Designing a minibinder against serine O-acetyltransferase

The site on this bacterial serine O-acetyltransferase posed a mixed chemical problem. It offered greasy helical surfaces, a loop with backbone groups available for hydrogen bonding, and positively charged side chains nearby. A binder had to cover the hydrocarbon without leaving polar groups stranded.

The target sequence was: MTMAEKDKTDTSNYTWRELVAGDIAVWLKIWKPGWTPAQGIQLKDAVRLTWNYTGLRATLLYRLSHHLWLKHIPVLPGILTRLNITLHGFDVPCIVKIGPGLYVPHPVGTVIMAQEIGANVTLISGITIGMRNEPDFPLIGNNVFIGAGARVLGNLVIGDNVNIGANAVVVKDIPANCTAVGIPAKILANQA

The 64-residue starting binder was: MDIDDDFTIEDLDDPEVRKKVFAKVEEMFEEGKALISKEFLYKLAEASGISLEDFSVLFILLSA

This is the structural model for those sequences.
């Protein structure tokens, strides 16, 4: 199912504040019991989370690199990308577009090259998203969970609300609302 | 750096909140904790199209 082809090519952009607030909000939902979006993001909480959690810092550094790239600022987006690798082990080129609410609790060892990644995606640790044999890259939907050590490789579509198990090797499309596990990854029998 | 005030990122349209954020950035430069000059920070915020208040918050967060 390539449900996402039309929807994933929608070029509606999020504002800078929406991207940054979205990323911080996902950390608050997980790490601050009782917090809701209606309460807003207290600056003190954002500082505490960014100081304590490498994943949020790595995410925000990527956000800056991508934004500067969109503004055609020379050299600096590449420097920030390399800095992110050195400091956080998080290898995400500045050209990759990712929706708000990116949750990367353990950025070390993660390499991302995708056509686009949607909103509210979780990348646990040590993940590869990239090409397989051709210079073609995955398209990843919204609300996708990718477990530690998983590989998502090639010109494929990962639908919305997909769960990819730890160490899975995904080389084919995964329809929305499914769970895929194993090497090579297979959709679990009682999923839609 | 002491960020004890109970305001939100969403409150950055409030001039008093912006004043507190800008004061925090000034404090960080005075304490020698910035790796870039104040002039470069302002120039980059302008070039990026990110409001100075939002860019100042980013600077505070990434300087931790």
């Amino acid at each position: 199912m390539t449900m996402a082809e039309k929807d994933k090519t929608d070029t509606s952009n999020y504002t800078w504040r929406e991207l940054v607030a979205g990323d911080i909000a996902v950390w608050l939902k997980i790490w601050k019991p009782g917090w809701t979006p209606a309460q807003g993001i207290q600056l003190k909480d954002a500082v505490r989370l960014t100081w304590n959690y490498t994943g949020l810092r790595a995410t925000l550094l990527y956000r800056l690199s991508h934004h500067l790239w969109l503004k055609h600022i020379p050299v600096l987006p590449g420097i920030l990308t390399r800095l992110n690798i050195t400091l956080h082990g998080f290898d995400v080129p500045c050209i990759v577009k990712i929706g708000p609410g990116l949750y990367v609790p353990h950025p070390v060892g993660t390499v991302i090259m995708a056509q686009e990644i949607g909103a509210n995606v979780t990348l646990i640790s040590g993940i590869t998203i990239g090409m397989r044999n051709e210079p073609d890259f995955p398209l990843i939907g919204n609300n996708v969970f990718i477990g530690a050590g998983a590989r998502v490789l090639g010109n494929l579509v990962i639908g919305d609300n997909v769960n990819i198990g730890a160490n899975a090797v995904v080389v084919k499309d995964i329809p929305a609302n499914c769970t895929a596990v194993g090497i090579p990854a297979k959709i679990l029998a009682n999923q839609a | 750096m002491d960020i004890d005030d109970d305001f939100t990122i969403e409150d950055l349209d409030d001039p008093e909140v912006r004043k507190k954020v800008f004061a925090k950035v000034e404090e960080m430069f005075e304490e020698g904790k910035a790796l870039i000059s104040k002039e470069f920070l302002y120039k980059l915020a302008e070039a990026s199209g990110i409001s100075l208040e939002d860019f100042s918050v980013l600077f505070i967060l990434l300087s931790a």

Nothing was measured in the lab: the structures, and the verdict on every change, came from computer prediction.

In the starting model, the binder's N-terminal loop ran along target residues G40 to L43, while its second and third helices and the loop between them lay against the target's helices. Each variant was made from the best design so far, which I call the template, and compared with it.

The first variant combined D54->V and A64->M. Binder D54, in the third helix, lay against target W16 and formed a salt bridge with target R17, while A64, at the binder's C-terminus, only grazed target W51. With these replacements, the binder was predicted to bind far less tightly, and the model could not place it reliably. Valine cannot pair with arginine, so losing the salt bridge was a plausible cause, though the larger methionine may have contributed.

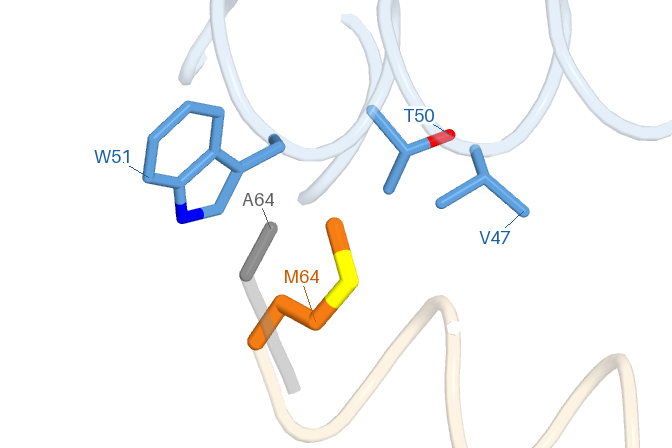
The A64->M replacement near target V47, T50 and W51, with the old side chain in gray, the new one in orange and target residues in blue. Dashes in these pictures mark polar contacts in a single prediction; a bond that most other predictions lack is treated as absent in the text.

Next came S48->G with I60->L. Binder S48, in the second helix, hydrogen-bonded through its backbone to target H67, and I60, in the third, brushed target V47. The predicted outcome for engagement of the target was a large loss, with no dependable bound arrangement. Glycine retains the backbone groups for that bond, but its flexibility may have loosened the helix presenting them. This pair alone could not assign the blame.

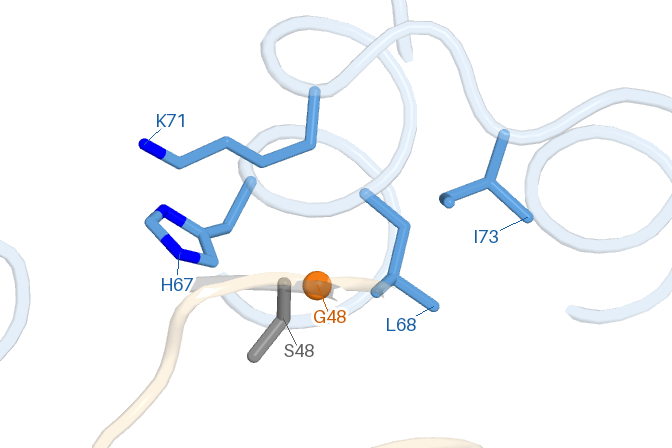
The S48->G replacement beside target H67, L68, K71 and I73.

Another variant carried I3->F and D11->E, both in the N-terminal loop. Binder I3 rested against target L43, K44 and V47, whereas D11 had no consistent partner. With this pair, the modelled binder held the target more firmly, and it became the template. F3 lay against target L43, and E11 still made no lasting contact. An aromatic ring may have covered that greasy patch better, but the contacts showed no obvious gain and neither replacement was tested alone.

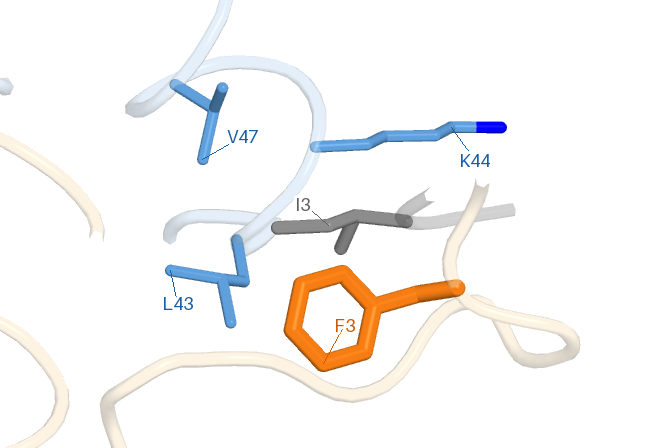
The I3->F replacement with target L43, K44 and V47.

D13->L changed a binder loop residue that formed a salt bridge with target R17. Following this replacement, predicted binding was sharply reduced, and no trustworthy complex emerged. Leucine is about the size of aspartate but has no charge, which suggested that the arginine needed an acidic partner here.

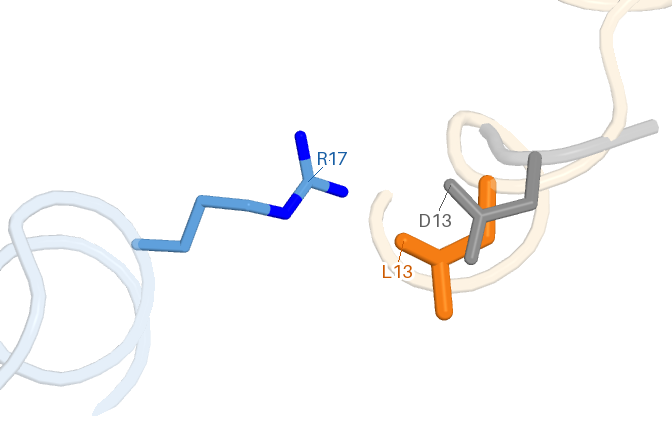
The D13->L replacement beside target R17.

V57->A and L58->M were made together in the binder's third helix. V57 just reached target L43, and L58 sat against target W16 and L64. Carrying both, the binder was expected to attach less firmly. A57 still skimmed L43, while M58 kept W16 but lost L64. Binder L61 and L62 picked up contacts with target L43 and L60, respectively, but binder L12 left target R17 and binder D54 no longer nestled against target W16 and R17. The helix seemed to have settled differently, perhaps because flexible methionine filled the space less well than leucine, although the alanine could have shared responsibility.

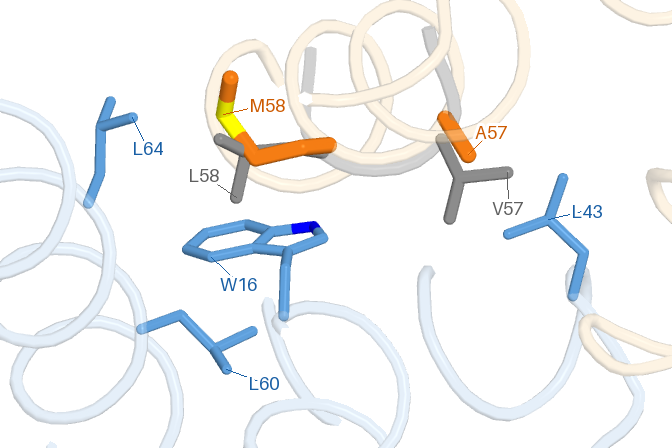
The L58->M and V57->A replacements with target W16, L43, L60 and L64.

D13->R returned to the binder aspartate that paired with target R17. With it, the binder appeared in the model to bind much less tightly. R13 found no stable partner, and binder L12 and D54 again lost their close packing around target R17 and W16, despite a new contact between binder L62 and target L60. Repulsion between the arginines was plausible, but since neutral leucine had also fared badly, the simplest common explanation was the missing carboxylate.

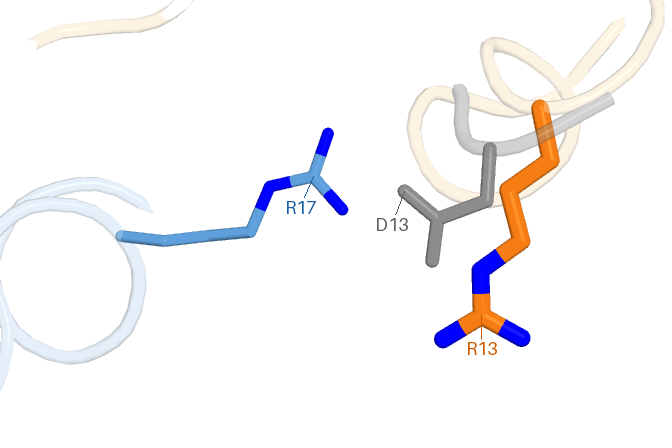
The D13->R replacement beside target R17.

L41->F altered a residue in the binder's second helix that had no regular contact with the target. The computed outcome for engagement was an improvement, and this variant became the template, carrying F3 and E11 with it. F41 also stayed off the target, and binder F55 even lost its contact with target L64. The interface therefore did not explain the gain. The larger ring might have steadied the binder's own fold, but that was conjecture.

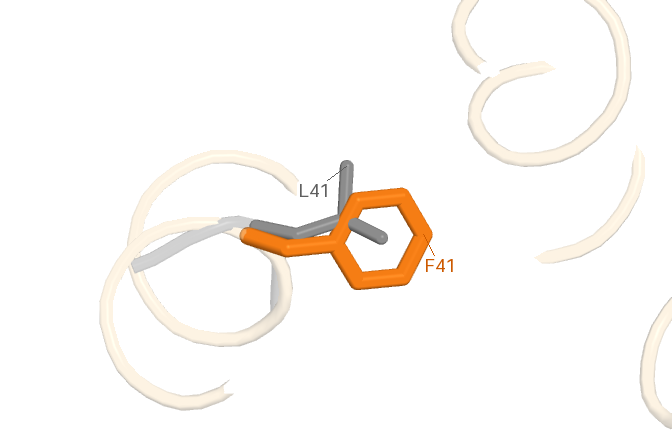
The L41->F replacement, with no target residue close enough to be drawn.

E10->R was then paired with L12->E. Binder E10 lay along target G40 and I41 and hydrogen-bonded to the I41 backbone, while binder L12 leaned on target R17. With these replacements, the predicted hold on the target was far weaker. R10 exchanged the original contacts for a hydrogen bond from its backbone to R17, and E12 hardly reached that arginine. Binder T8 also lost target I41 and Q42, and binder I9 lost R17. The loop had probably slipped from its seat. Whichever replacement was responsible, adding an acid near R17 had not been enough to compensate.

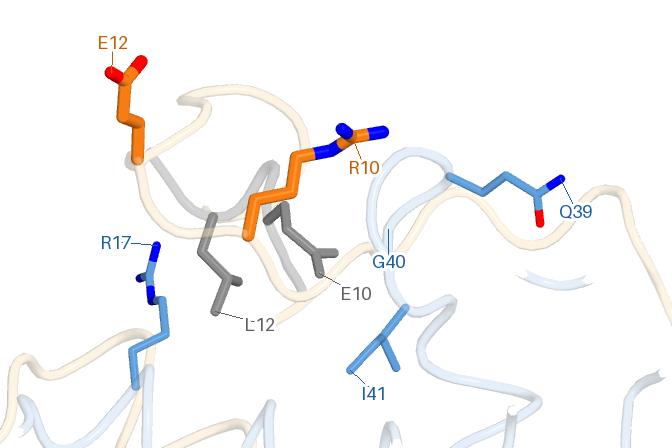
The E10->R and L12->E replacements with target R17, Q39, G40 and I41.

D54->P and I60->T both fell in the binder's third helix. D54 pressed against target W16 and R17, forming its salt bridge with the latter, and I60 lightly touched target L43 and V47. Following these changes, predicted binding was greatly reduced, and the binder's position became uncertain. Proline could disturb the helix, and threonine put a hydroxyl near hydrocarbon. This variant also shared the loss of the D54 carboxylate with the earlier valine variant, which pointed to the salt bridge, although neither isolated it.

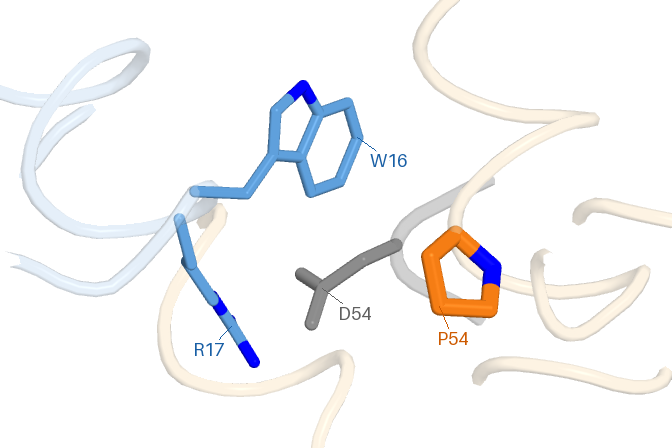
The D54->P replacement beside target W16 and R17.

I60->L was then tried alone, at the binder position that skirted target L43 and V47. Carrying it, the binder was expected to attach with about equal firmness, and the template was retained. The new leucine just brushed L43, and binder V57 moved closer to that same residue. This peripheral position apparently accepted either isomer. That made S48->G the likelier cause of the earlier loss, although the template had changed in between.

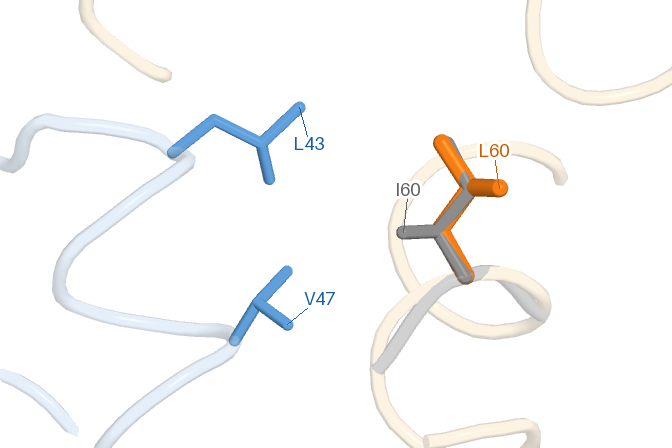
The I60->L replacement near target L43 and V47.

L61->K changed a leucine in the binder's third helix that sat among target A46, V47, T50 and L60. With lysine there, the binder was predicted to bind far less tightly, and the model gave no credible placement. The pocket was largely nonpolar, so lysine would presumably have had to shed water from its charge with no acidic partner in return.

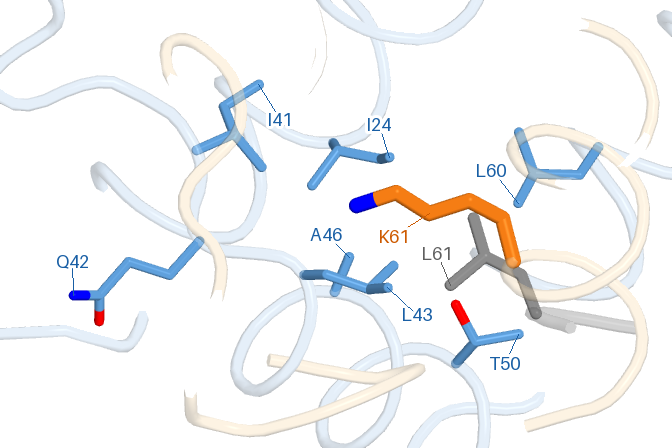
The L61->K variant laid onto the template's pose, with target I24, I41, Q42, L43, A46, T50 and L60.

E53->L replaced a glutamate in the binder's third helix that made only glancing contact with target R17. The predicted outcome for engagement was a loss. L53 remained at the fringe of R17, while binder E10 lost its packing with target I41 and binder L61 lost target T50. Even without a salt bridge, the glutamate may have contributed negative charge around the arginine.

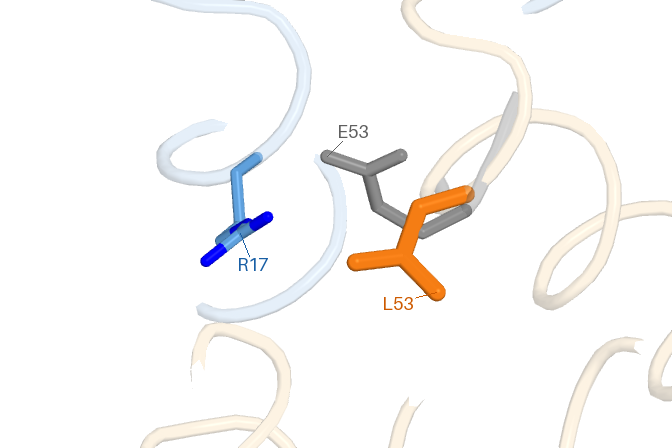
The E53->L replacement near target R17.

F7->M and T8->I were made together in the N-terminal loop. Binder F7 lay against target L43 and shared a backbone-to-backbone hydrogen bond with it, and T8 fitted along target G40, I41 and Q42. With this pair, the modelled binder held the target much less firmly. Its pose shifted, M7 had no persistent contact, and I8 only grazed target I41 and L43. Binder F3 lost target K44, binder I9 lost target R17, and binder E10 lost its bond to the target I41 backbone. The original side chains probably helped keep the two backbones aligned, though their roles could not be separated.

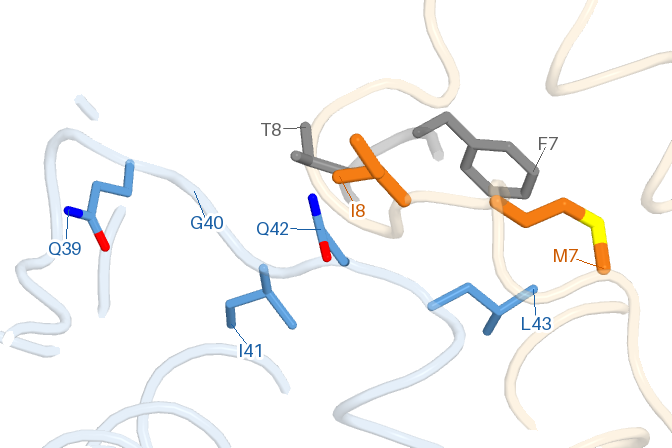
The T8->I and F7->M replacements with target Q39, G40, I41, Q42 and L43.

I9->L was combined with L52->A. Binder I9 contacted target R17 and I41 and was hydrogen-bonded to I41 backbone to backbone, while L52, in the third helix, made no sustained contact. Following these replacements, computed binding was reduced. L9 preserved both interactions with I41 but lost R17, and binder E10 no longer lay snugly on I41. A52 stayed off the target. Isoleucine's branching near the backbone may have suited this extended stretch, though the alanine could also have weakened the binder's fold.

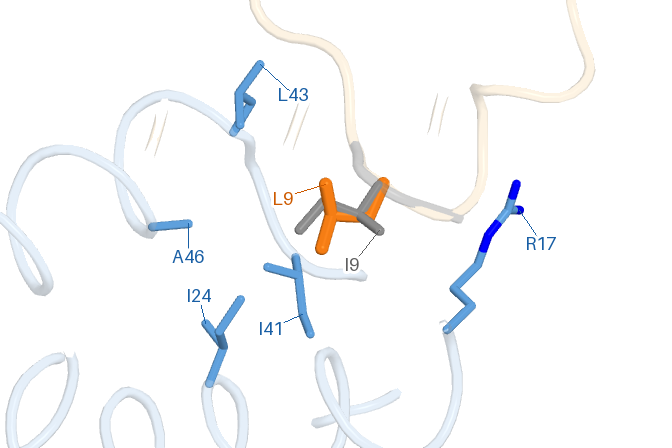
The I9->L replacement with target R17, I24, I41, L43 and A46.

D6->Q was paired with L44->A. In the loop, binder D6 hydrogen-bonded to target Q42 and formed a salt bridge with target K44, while binder L44, in the second helix, rested on target L68 and L76. Carrying these changes, the binder was expected to attach less firmly. Q6 touched and hydrogen-bonded to K44 but gave up the charge pair and Q42. A44 no longer reached the target, and binder F3 lost K44. Either the neutralized charge or the uncovered leucines could have accounted for the decline.

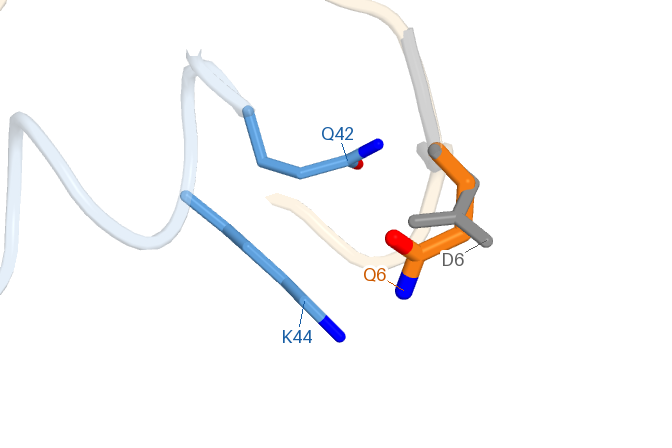
The D6->Q replacement with target Q42 and K44.

The best design overall carried I3->F, D11->E and L41->F, and was predicted to bind far better than the starting binder, with a confidently modelled interface.

Its sequence was: MDFDDDFTIEELDDPEVRKKVFAKVEEMFEEGKALISKEFFYKLAEASGISLEDFSVLFILLSA

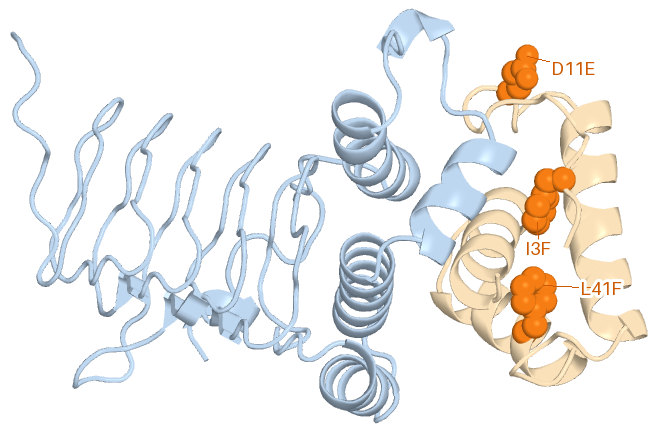
The whole final complex, with the target in pale blue, the binder in pale orange and the side chains that differ from the start as orange spheres.

The predictions favored a binder that surrounded target R17 with acidic side chains: D13 most clearly, D54 probably, and E53 at the margin. They favored keeping binder F7, T8, I9 and E10 aligned along target G40 to L43, with L12 against target R17 and D6 paired with target K44, although that evidence came from double replacements. On the helical face, they called for a hydrophobic residue at binder position 61, and supported keeping L58 against target W16 and L64, L44 against target L68 and L76, and S48 at target H67. Phenylalanine was favored at binder position 41, away from the interface, and at position 3 in combination with E11, while position 60 accepted isoleucine or leucine. The changes to avoid were removing the acids near target R17, putting a charge in the pocket around binder L61, disturbing the paired backbones and, more tentatively, introducing glycine or proline into the contacting helices.